The target is an amidophosphoribosyltransferase-like protein from Paucilactobacillus, or possibly one domain of it.

Target sequence: MPPLIICYECRESFDKINGQVCSGCGRIFNKLSLCDDCIRWQNKFGYILHNQALFEYDSTMKEFMKQYKFNGDYQLRSVFKTEMKLAIKMINFDLVVPIPITPSTGNQRGFNQVEGIIEDCEYTQLLRTIETDKTEPQSHKTRQERLELQQPFELLDAMKETVFEKTVLLVDDVYTTGTTLYHAANLLKTCGTKKISSLTLAR

Starting minibinder sequence: QVPVRVLEPSEWSPSSDDADQQEVLDFFRRELRRLGLDDEYTIEASRVEVDGERLRAYAVNGEVFNALVAVNIILNAILANQ

In silico complex, binder last:
């Protein structure tokens, strides 16, 4: 399938990150330092997941993501493939691991939006999403307990040896709070992975 | 507070510690020279320590950025002048 590209003026409307960023999550930041959110993650988990992002998640990027992932326009996967491929090549990790979609998202959309933007890269399907809360009705748990206690991912059983002493780059489309990526990173840390970082299209 | 600092040159060696970083640096320096931009943009290898972990960085015109941001800055300059 030939890739579709947007016009040059449309592409130039996306706000590439070209200044100082938080050394943890990669958000625009006014100095070479850590934002408060990343300090809170360090306090919570004892480490900082180092994420790099290509674009600011501004109104233009939000509209692109609405069309691509929520309206299911699969042809839009090609718009940023070159940027993602160059970033992955420059970072040079042993394994590139996309964040999986939930089964319900797969039924609605029909594709993994992360795999789409990295389809020209060598990547490994390492993670699967777990269906949540089949053991207790959600009404019995506080909102905070549901958010903090649920590991949404599991490693495919055959993959534990694959990640042992490897460097792993987790890839997602958008870094919002970091919760998804920290859950994935926490899981991988239990498997003897040498180093874990992440890359997102936007932050 | 979690420390973030730029490593001094005596604490690391770009040519021996990260050959991939040196390759990127050499490529961008060649492209900047080819386009006549080497008097407007300089790029040097750097390293940042965040919570004890050493991360690849670059100094663009003397200011240190994480690796991906530095690459974006230089690529934008190259593309704007082709």
């Amino acid at each position: 399938m030939p890739p579709l590209i947007i016009c040059y003026e449309c592409r130039e409307s996306f706000d590439k990150i070209n200044g100082q960023v938080c050394s943890g999550c990669g958000r625009i930041f006014n100095k070479l330092s850590l934002c408060d959110d990343c300090i809170r993650w360090q306090n919570k988990f004892g480490y900082i997941l180092h994420n790099q992002a290509l674009f600011e998640y501004d109104s233009t990027m939000k509209e692109f993501m609405k069309q691509y992932k929520f309206n299911g326009d699969y042809q839009l996967r090609s718009v940023f493939k070159t940027e993602m491929k160059l970033a992955i090549k420059m970072i040079n990790f042993d394994l590139v691991v996309p964040i999986p979609i939930t089964p319900s998202t797969g039924n609605q959309r029909g594709f993994n939006q992360v795999e789409g933007i990295i389809e020209d890269c060598e990547y490994t399907q390492l993670l699967r999403t777990i269906e949540t809360d089949k053991t207790e009705p959600q009404s019995h748990k506080t909102r905070q307990e549901r958010l903090e206690l649920q590991q949404p991912f599991e490693l495919l059983d055959a993959m534990k040896e694959t990640v042992f002493e490897k460097t792993v780059l987790l890839v997602d489309d958008v870094y919002t709070t970091g919760t998804t990526l920290y859950h994935a990173a926490n899981l991988l840390k239990t498997c003897g992975t040498k180093k874990i970082s992440s890359l997102t299209l936007a932050r | 507070q979690v420390p973030v600092r730029v490593l001094e040159p005596s604490e690391w060696s770009p040519s021996s510690d990260d050959a991939d970083q040196q390759e990127v640096l050499d490529f961008f320096r060649r492209e900047l020279r080819r386009l006549g931009l080497d008097d407007e943009y300089t790029i040097e290898a750097s390293r940042v320590e965040v919570d004890g972990e050493r991360l690849r960085a670059y100094a663009v015109n003397g200011e240190v950025f994480n690796a991906l941001v530095a690459v974006n800055i230089i690529l934008n300059a190259i593309l704007a002048n082709q």

Every structure here, and every verdict on whether a mutation helps, harms or preserves binding, comes from computation rather than measurement.

## Variant 1: D17->N

Q: What does D17->N, which removes a negative charge from a binder loop, do to the starting design?

A: Predicted affinity increases greatly. D17 has no lasting contact with the target, whereas N17 makes a backbone hydrogen bond to target N92, a partner that binder D20 gives up. The binder's first helix also engages: D20 rests against target K89, E23 forms a salt bridge with that lysine, and V24 meets target L86. The neutral amide may help loop and helix settle together. The mutation is carried forward.

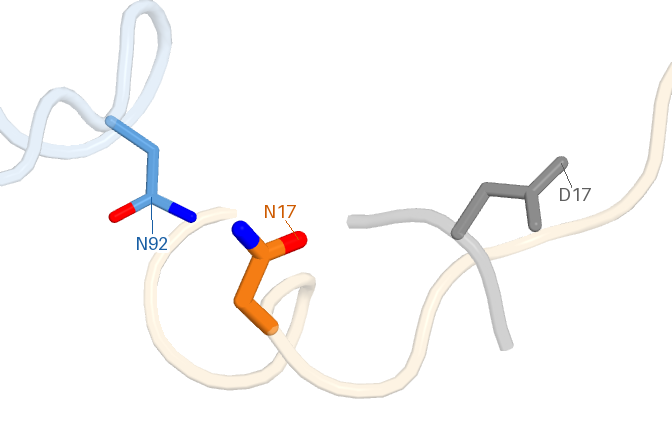
D17->N beside target N92, with the old binder laid onto the new pose, the old side chain gray, the new one orange and the target residue blue. Throughout, dashed lines are the polar contacts of just the one model drawn; the text follows the consensus of the predictions, so the two can differ.

## Variant 2: D51->N

Q: How does the same exchange fare in another binder loop, as D51->N?

A: This variant is far inferior by the score. Like the aspartate, N51 hydrogen bonds to target Q42 and lies against target I48, so the local contacts do not explain the result. Farther away, binder N17, D20 and E23 lose their links to target N92 and K89, despite gains along the strands. D51 stays.

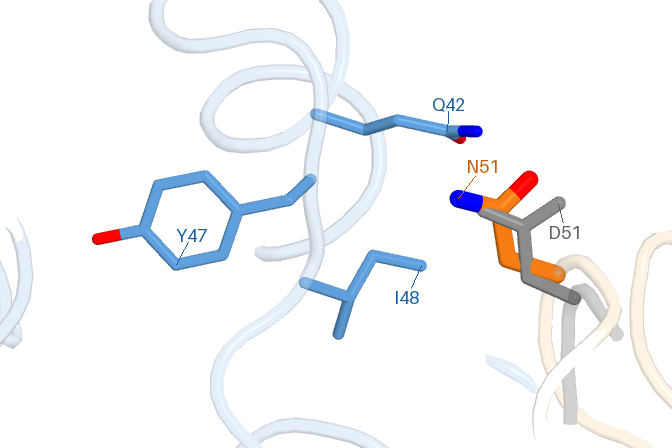
D51->N with target Q42, Y47 and I48.

## Variant 3: V48->L/E63->F

Q: What follows from V48->L/E63->F, in the binder's first and third strands?

A: A much weaker binder is expected, and no reliable pose emerges. In the best design so far, V48 has no steady partner, while E63 hydrogen bonds to target Q20. A phenylalanine side chain cannot make that bond, which may contribute, but either mutation could be responsible. Neither is kept.

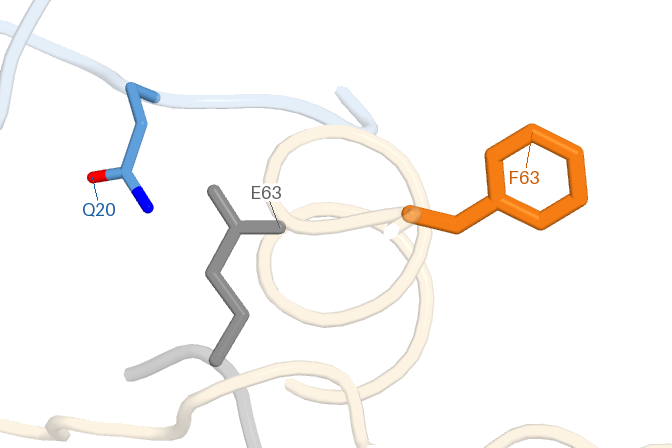
E63->F near target Q20, with the variant laid onto the earlier design's pose.

## Variant 4: F28->L

Q: F28->L trades an aromatic ring in the binder's first helix for a smaller hydrophobic group. What is the effect?

A: The modelled interaction gets weaker. F28 sits against target L86, but L28 makes no consistent target contact, and the links from binder N17, D20 and E23 to target N92 and K89 disappear. Leucine is probably too short to span the gap, and F28 is retained.

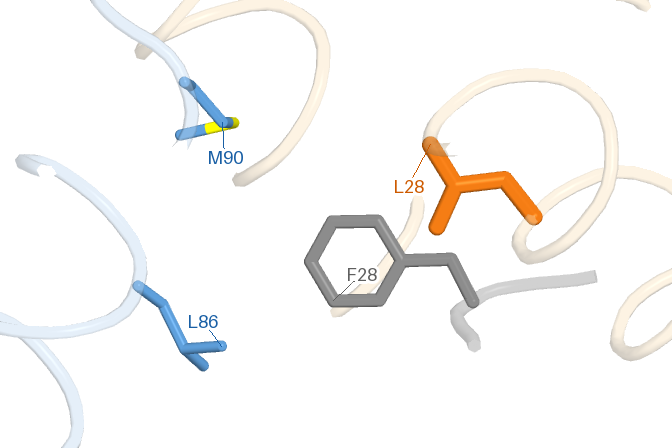
F28->L with target L86 and M90.

## Variant 5: Q82->S

Q: What happens with Q82->S, at the binder's C-terminus?

A: The mutation is computed to be strongly unfavorable. Q82 touches target M1, a contact the shorter serine does not maintain. Binder N17, D20 and E23 again let go of target N92 and K89. One terminal contact hardly explains so large an effect, so the wider loss may matter more. Q82 remains.

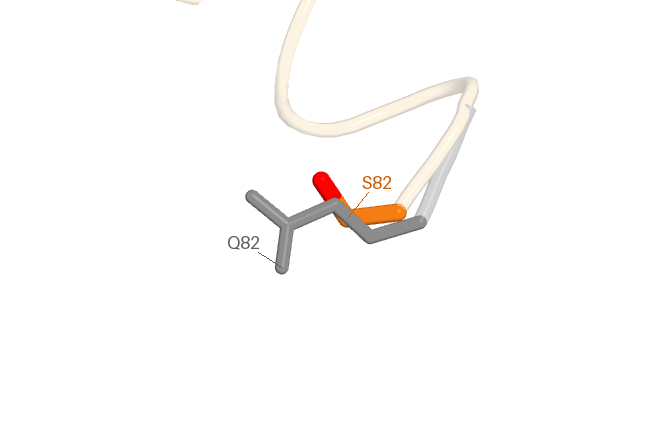
Q82->S, with the old binder laid onto the new pose and no target residue near enough to draw.

## Variant 6: V24->L

Q: How does the design respond to V24->L, which adds a carbon to a side chain in its first helix?

A: Predicted affinity decreases. V24 nestles among target L86, K89 and M90, whereas L24 only grazes M90, and neighboring binder D20 and E23 lose target K89. The larger residue thus touches less, suggesting that compact valine lets the helix approach more closely. Valine is kept.

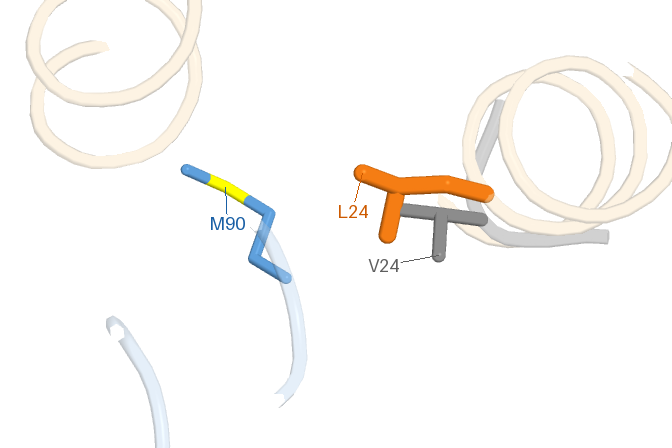
V24->L near target M90, with the old binder laid onto the new pose.

## Variant 7: L79->E

Q: What comes of placing a charge in the binder's second helix with L79->E?

A: This variant is expected to be a stronger binder. L79 lies against target M1 and Y8, while E79 instead forms a salt bridge with target K16, although it also sits near the like-charged target E83. Elsewhere, binder L25 gains target M90 and binder E53 pairs with target K195, while binder N17 loses its backbone bond to target N92. The gain may reflect these rearrangements as well as the new charge pair. E79 joins N17 in the best design so far.

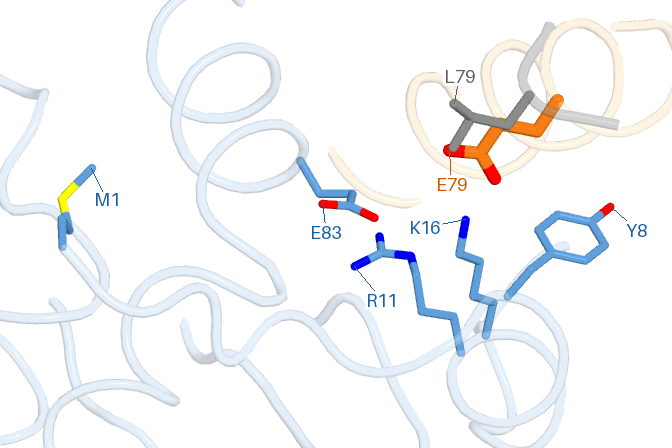
L79->E with target M1, Y8, R11, K16 and E83.

## Variant 8: D51->E

Q: D51->E keeps the charge of this binder loop residue and lengthens it by a methylene. How does it compare?

A: The modelled interaction gets much weaker. E51 holds neither the hydrogen bond to target Q42 nor the contact with target I48. The pose shifts, and binder V4 and V50 part from target S33 and L34, respectively. The longer side chain seems to fit poorly here, so the mutation is dropped.

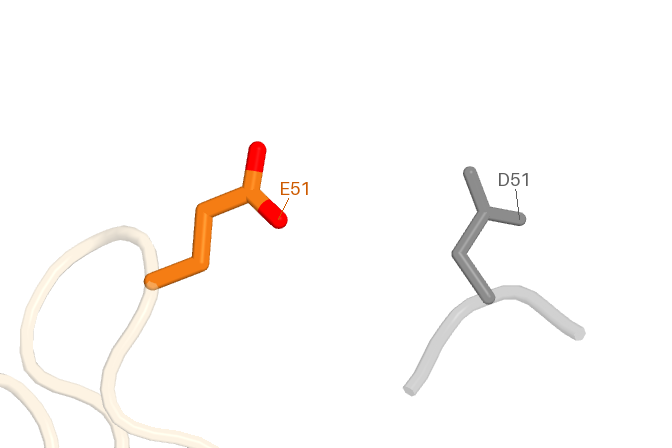
D51->E, with the old binder laid onto the new pose and no target residue within drawing range.

## Variant 9: L55->F/Y58->R

Q: What is the result of L55->F/Y58->R, both in the binder's second strand?

A: Predicted affinity decreases sharply, and the binder cannot be placed with confidence. Beforehand, L55 leans on target H50, while Y58 touches target M90 and hydrogen bonds to its backbone. A ring might crowd the histidine, or arginine might suit the methionine's surroundings poorly, but the effects cannot be separated. Both original residues stay.

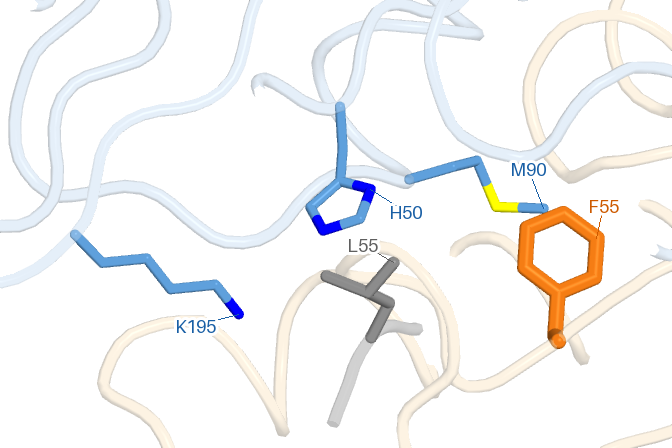
L55->F near target H50, M90 and K195, with the variant laid onto the earlier design's pose.

## Variant 10: S15->M/L68->A

Q: S15->M/L68->A enlarges a binder loop residue and trims one in the second helix. Where does that leave the design?

A: The variant is superior by the score. S15 has no regular partner, but M15 reaches target N92. Next to it, binder S16 gains hydrogen bonds to target N92 and D94, and binder N17 bonds to the backbone of target I91.

A68 keeps the backbone hydrogen bond to target Q52 and still touches Q52 and L54, while giving up leucine's contacts with target A53, A87, I91 and L199. Methionine may anchor the loop, or alanine may let the binder sit differently, and neither can be credited alone. Both are carried forward.

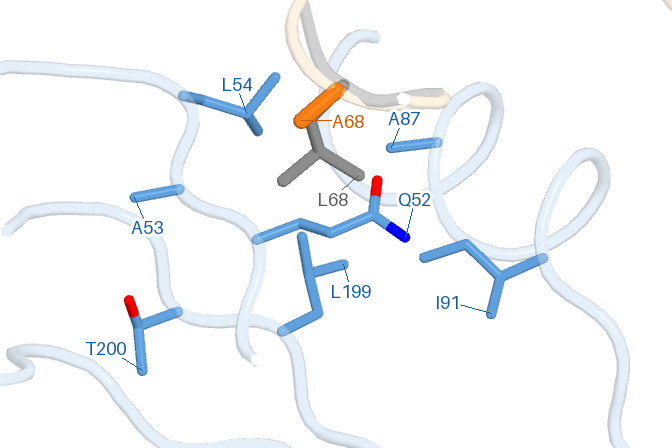
L68->A with target Q52, A53, L54, A87, I91 and L199.

## Variant 11: F27->I/I43->F

Q: What does F27->I/I43->F do, taking a ring from the binder's first helix and adding one to its first strand?

A: Predicted affinity is about the same. Neither F27 nor I27 steadily engages the target. F43 rests on target M90, which I43 only brushes, but that fuller contact brings no net benefit in this pairing. The best design so far is unchanged.

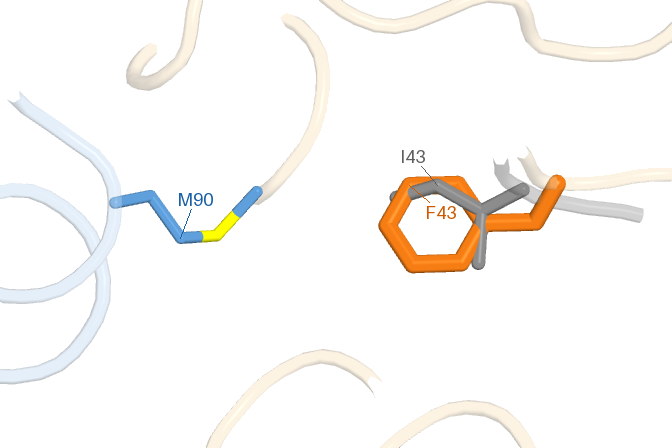
I43->F beside target M90.

## Variant 12: E79->L

Q: What if E79->L returns leucine to the binder's second helix?

A: The reversal is computed to be roughly neutral. The salt bridge to target K16 goes, as does the nearness to the negative target E83, and binder L79 and L75 both meet target M1. Hydrophobic contact apparently balances the lost charge pair, so glutamate's earlier advantage may depend on the rest of the design. E79 stays.

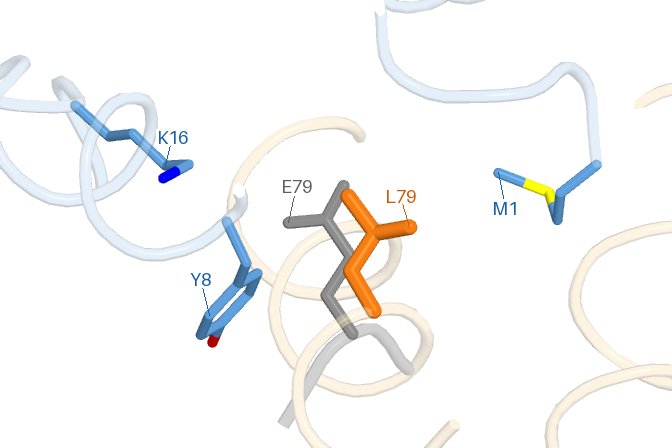
E79->L with target M1, Y8 and K16.

## Variant 13: N17->D

Q: And what if N17->D returns aspartate to the binder's loop?

A: A weaker binder is expected. N17 hydrogen bonds to target N92 and to the backbone of target I91 and F93. D17 keeps none of this, and binder M15 and S16 lose their hold on target N92 and D94. An amide can donate hydrogen bonds to backbone carbonyls, while a carboxylate cannot and may be repelled by target D94. That reading also fits the first variant, and N17 is retained.

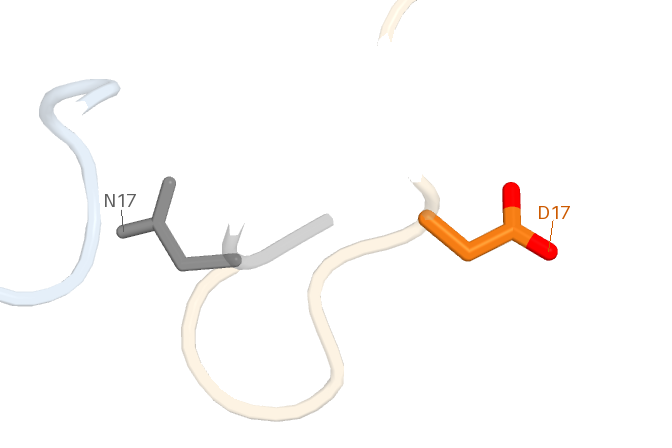
N17->D, with the old binder laid onto the new pose and no target residue close enough to show.

## Variant 14: I73->T

Q: How does I73->T, a smaller and more polar residue in the binder's second helix, turn out?

A: The two designs are about level by the score. I73 lies against target N18, whereas T73 scarcely reaches it. Close contact with this polar loop residue therefore seems to contribute little. The mutation is not adopted.

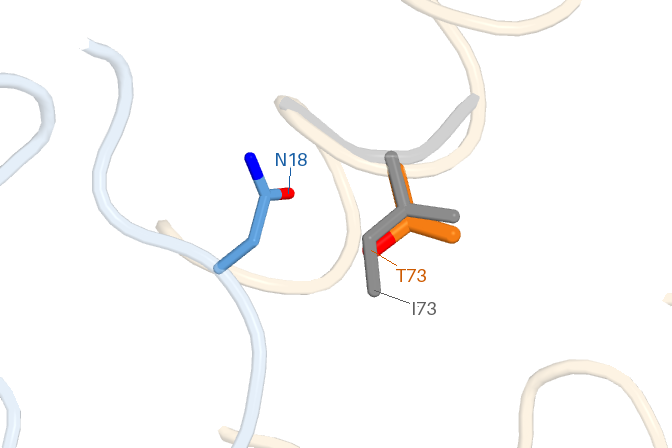
I73->T beside target N18.

## Variant 15: N72->E

Q: What is the effect of N72->E, which puts an acid one position earlier in that helix?

A: The modelled interaction holds about steady. N72 touches target K16 and hydrogen bonds to the backbone of target I17 and L54. E72 loses those bonds but contacts K16 and L54, while binder F27 and A68 pick up target L86 and A53, respectively. These gains may offset the loss. N72 remains.

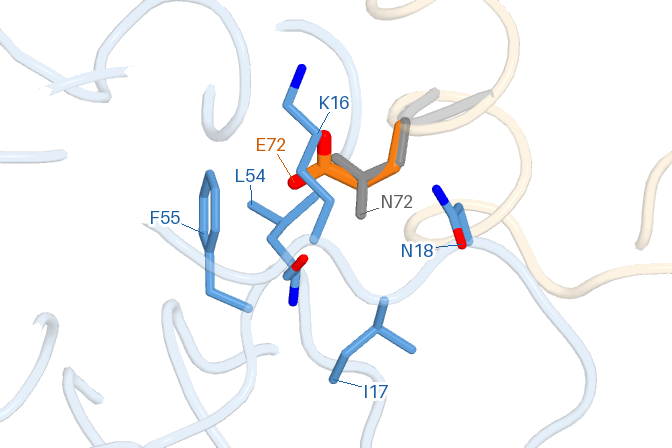
N72->E with target K16, I17, N18, L54 and F55.

## Variant 16: N66->D

Q: N66->D adds a charge to the loop before the binder's second helix. What follows?

A: Predicted affinity hardly moves. Both residues sit against target Q52, and their similar shapes probably serve this contact equally well. Unlike N17, binder N66 has no hydrogen bond to the target to lose. The design keeps asparagine.

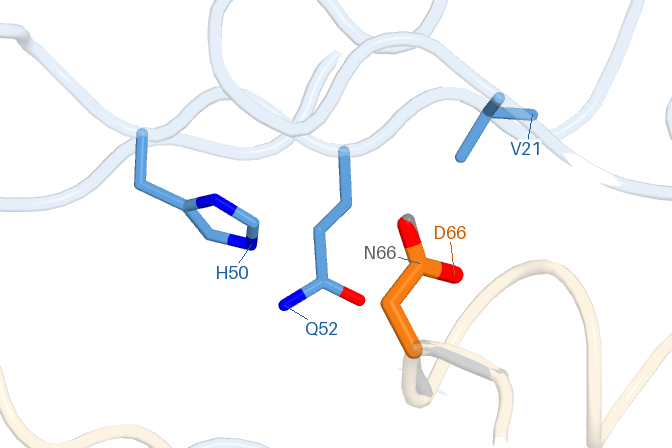
N66->D with target V21, H50 and Q52.

## Variant 17: D51->L

Q: How does the binder fare with D51->L, which makes this loop position hydrophobic?

A: It is expected to bind about as well as the best design so far. L51 gives up the hydrogen bond to target Q42 but lies against both Q42 and I48. Neither the charge nor that bond appears essential, at least in this background. Leucine's reach resembles aspartate's, yet so does asparagine's, so length alone cannot explain the series. D51 is kept.

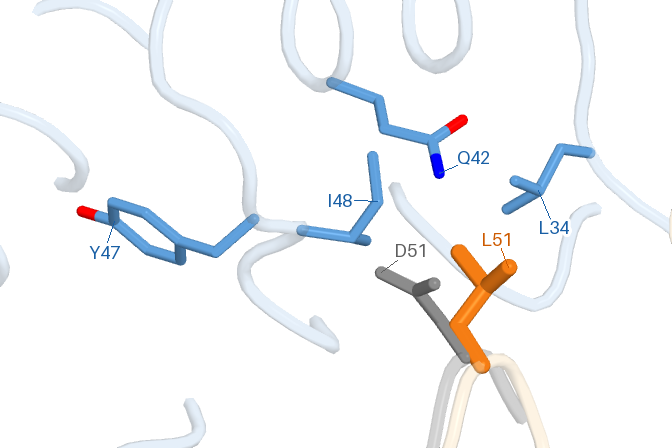
D51->L with target L34, Q42, Y47 and I48.

## Variant 18: E53->L

Q: What does E53->L do, replacing an acid in the binder's second strand?

A: It is computed to make little difference. E53 contacts target H50, while L53 lies against target K195 instead. Binder S16 gains hydrogen bonds to target N92 and the F93 backbone, but binder V4, V50 and D51 lose interactions with target L32, S23 and Q42, respectively. The changes seem to cancel, and E53 stays.

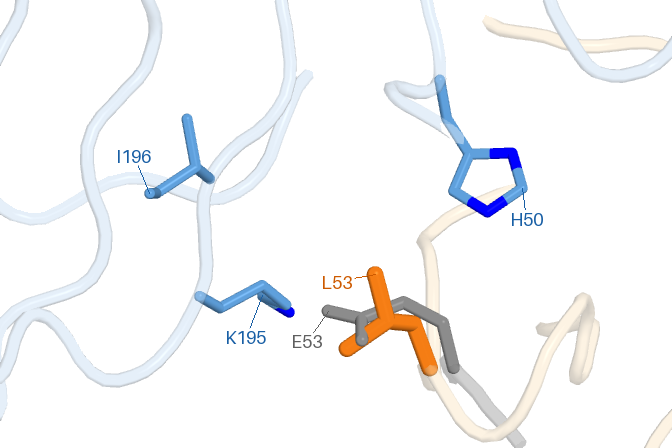
E53->L with target H50, K195 and I196.

## What this target wants from a binder

The best design overall is variant 10, which carries S15->M/D17->N/L68->A/L79->E and is far superior to the start by the score.

Final sequence: QVPVRVLEPSEWSPMSNDADQQEVLDFFRRELRRLGLDDEYTIEASRVEVDGERLRAYAVNGEVFNAAVAVNIILNAIEANQ

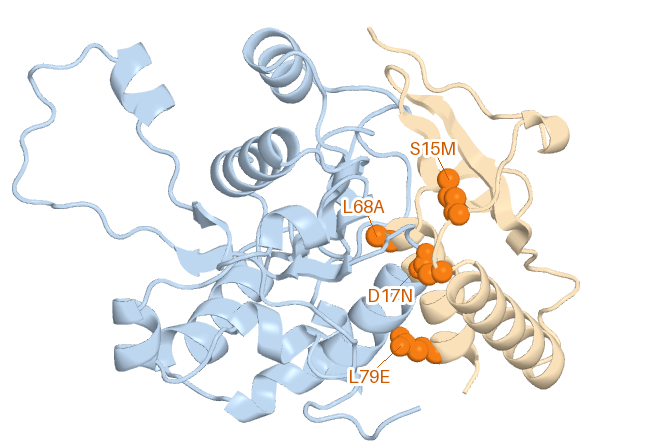
The final complex, with the target pale blue, the binder pale orange and the side chains that differ from the start shown as orange spheres.

The predictions favor a binder that holds the target's stretch from L86 to D94. On the binder, that means a neutral hydrogen-bonding amide at 17, supported by M15 and S16, together with compact valine at 24 and an aromatic ring at 28. Binder D20 and E23 meet target K89, and several variants with lower predicted affinity lose those contacts.

The binder's second helix supplies a backbone hydrogen bond from position 68 to target Q52, and alanine serves there, though it is tested only alongside M15. In the final background, position 79 accepts either glutamate facing target K16 or leucine against target M1. The binder also tolerates, one at a time, an acid at 66 or 72, threonine at 73, and leucine at 51 or 53.

The predictions disfavor aspartate at binder position 17, leucine at 24 or 28, asparagine or glutamate at 51, and serine at 82. They also argue for preserving binder L55, Y58 and E63, which meet target H50, M90 and Q20, although that evidence comes only from paired mutations.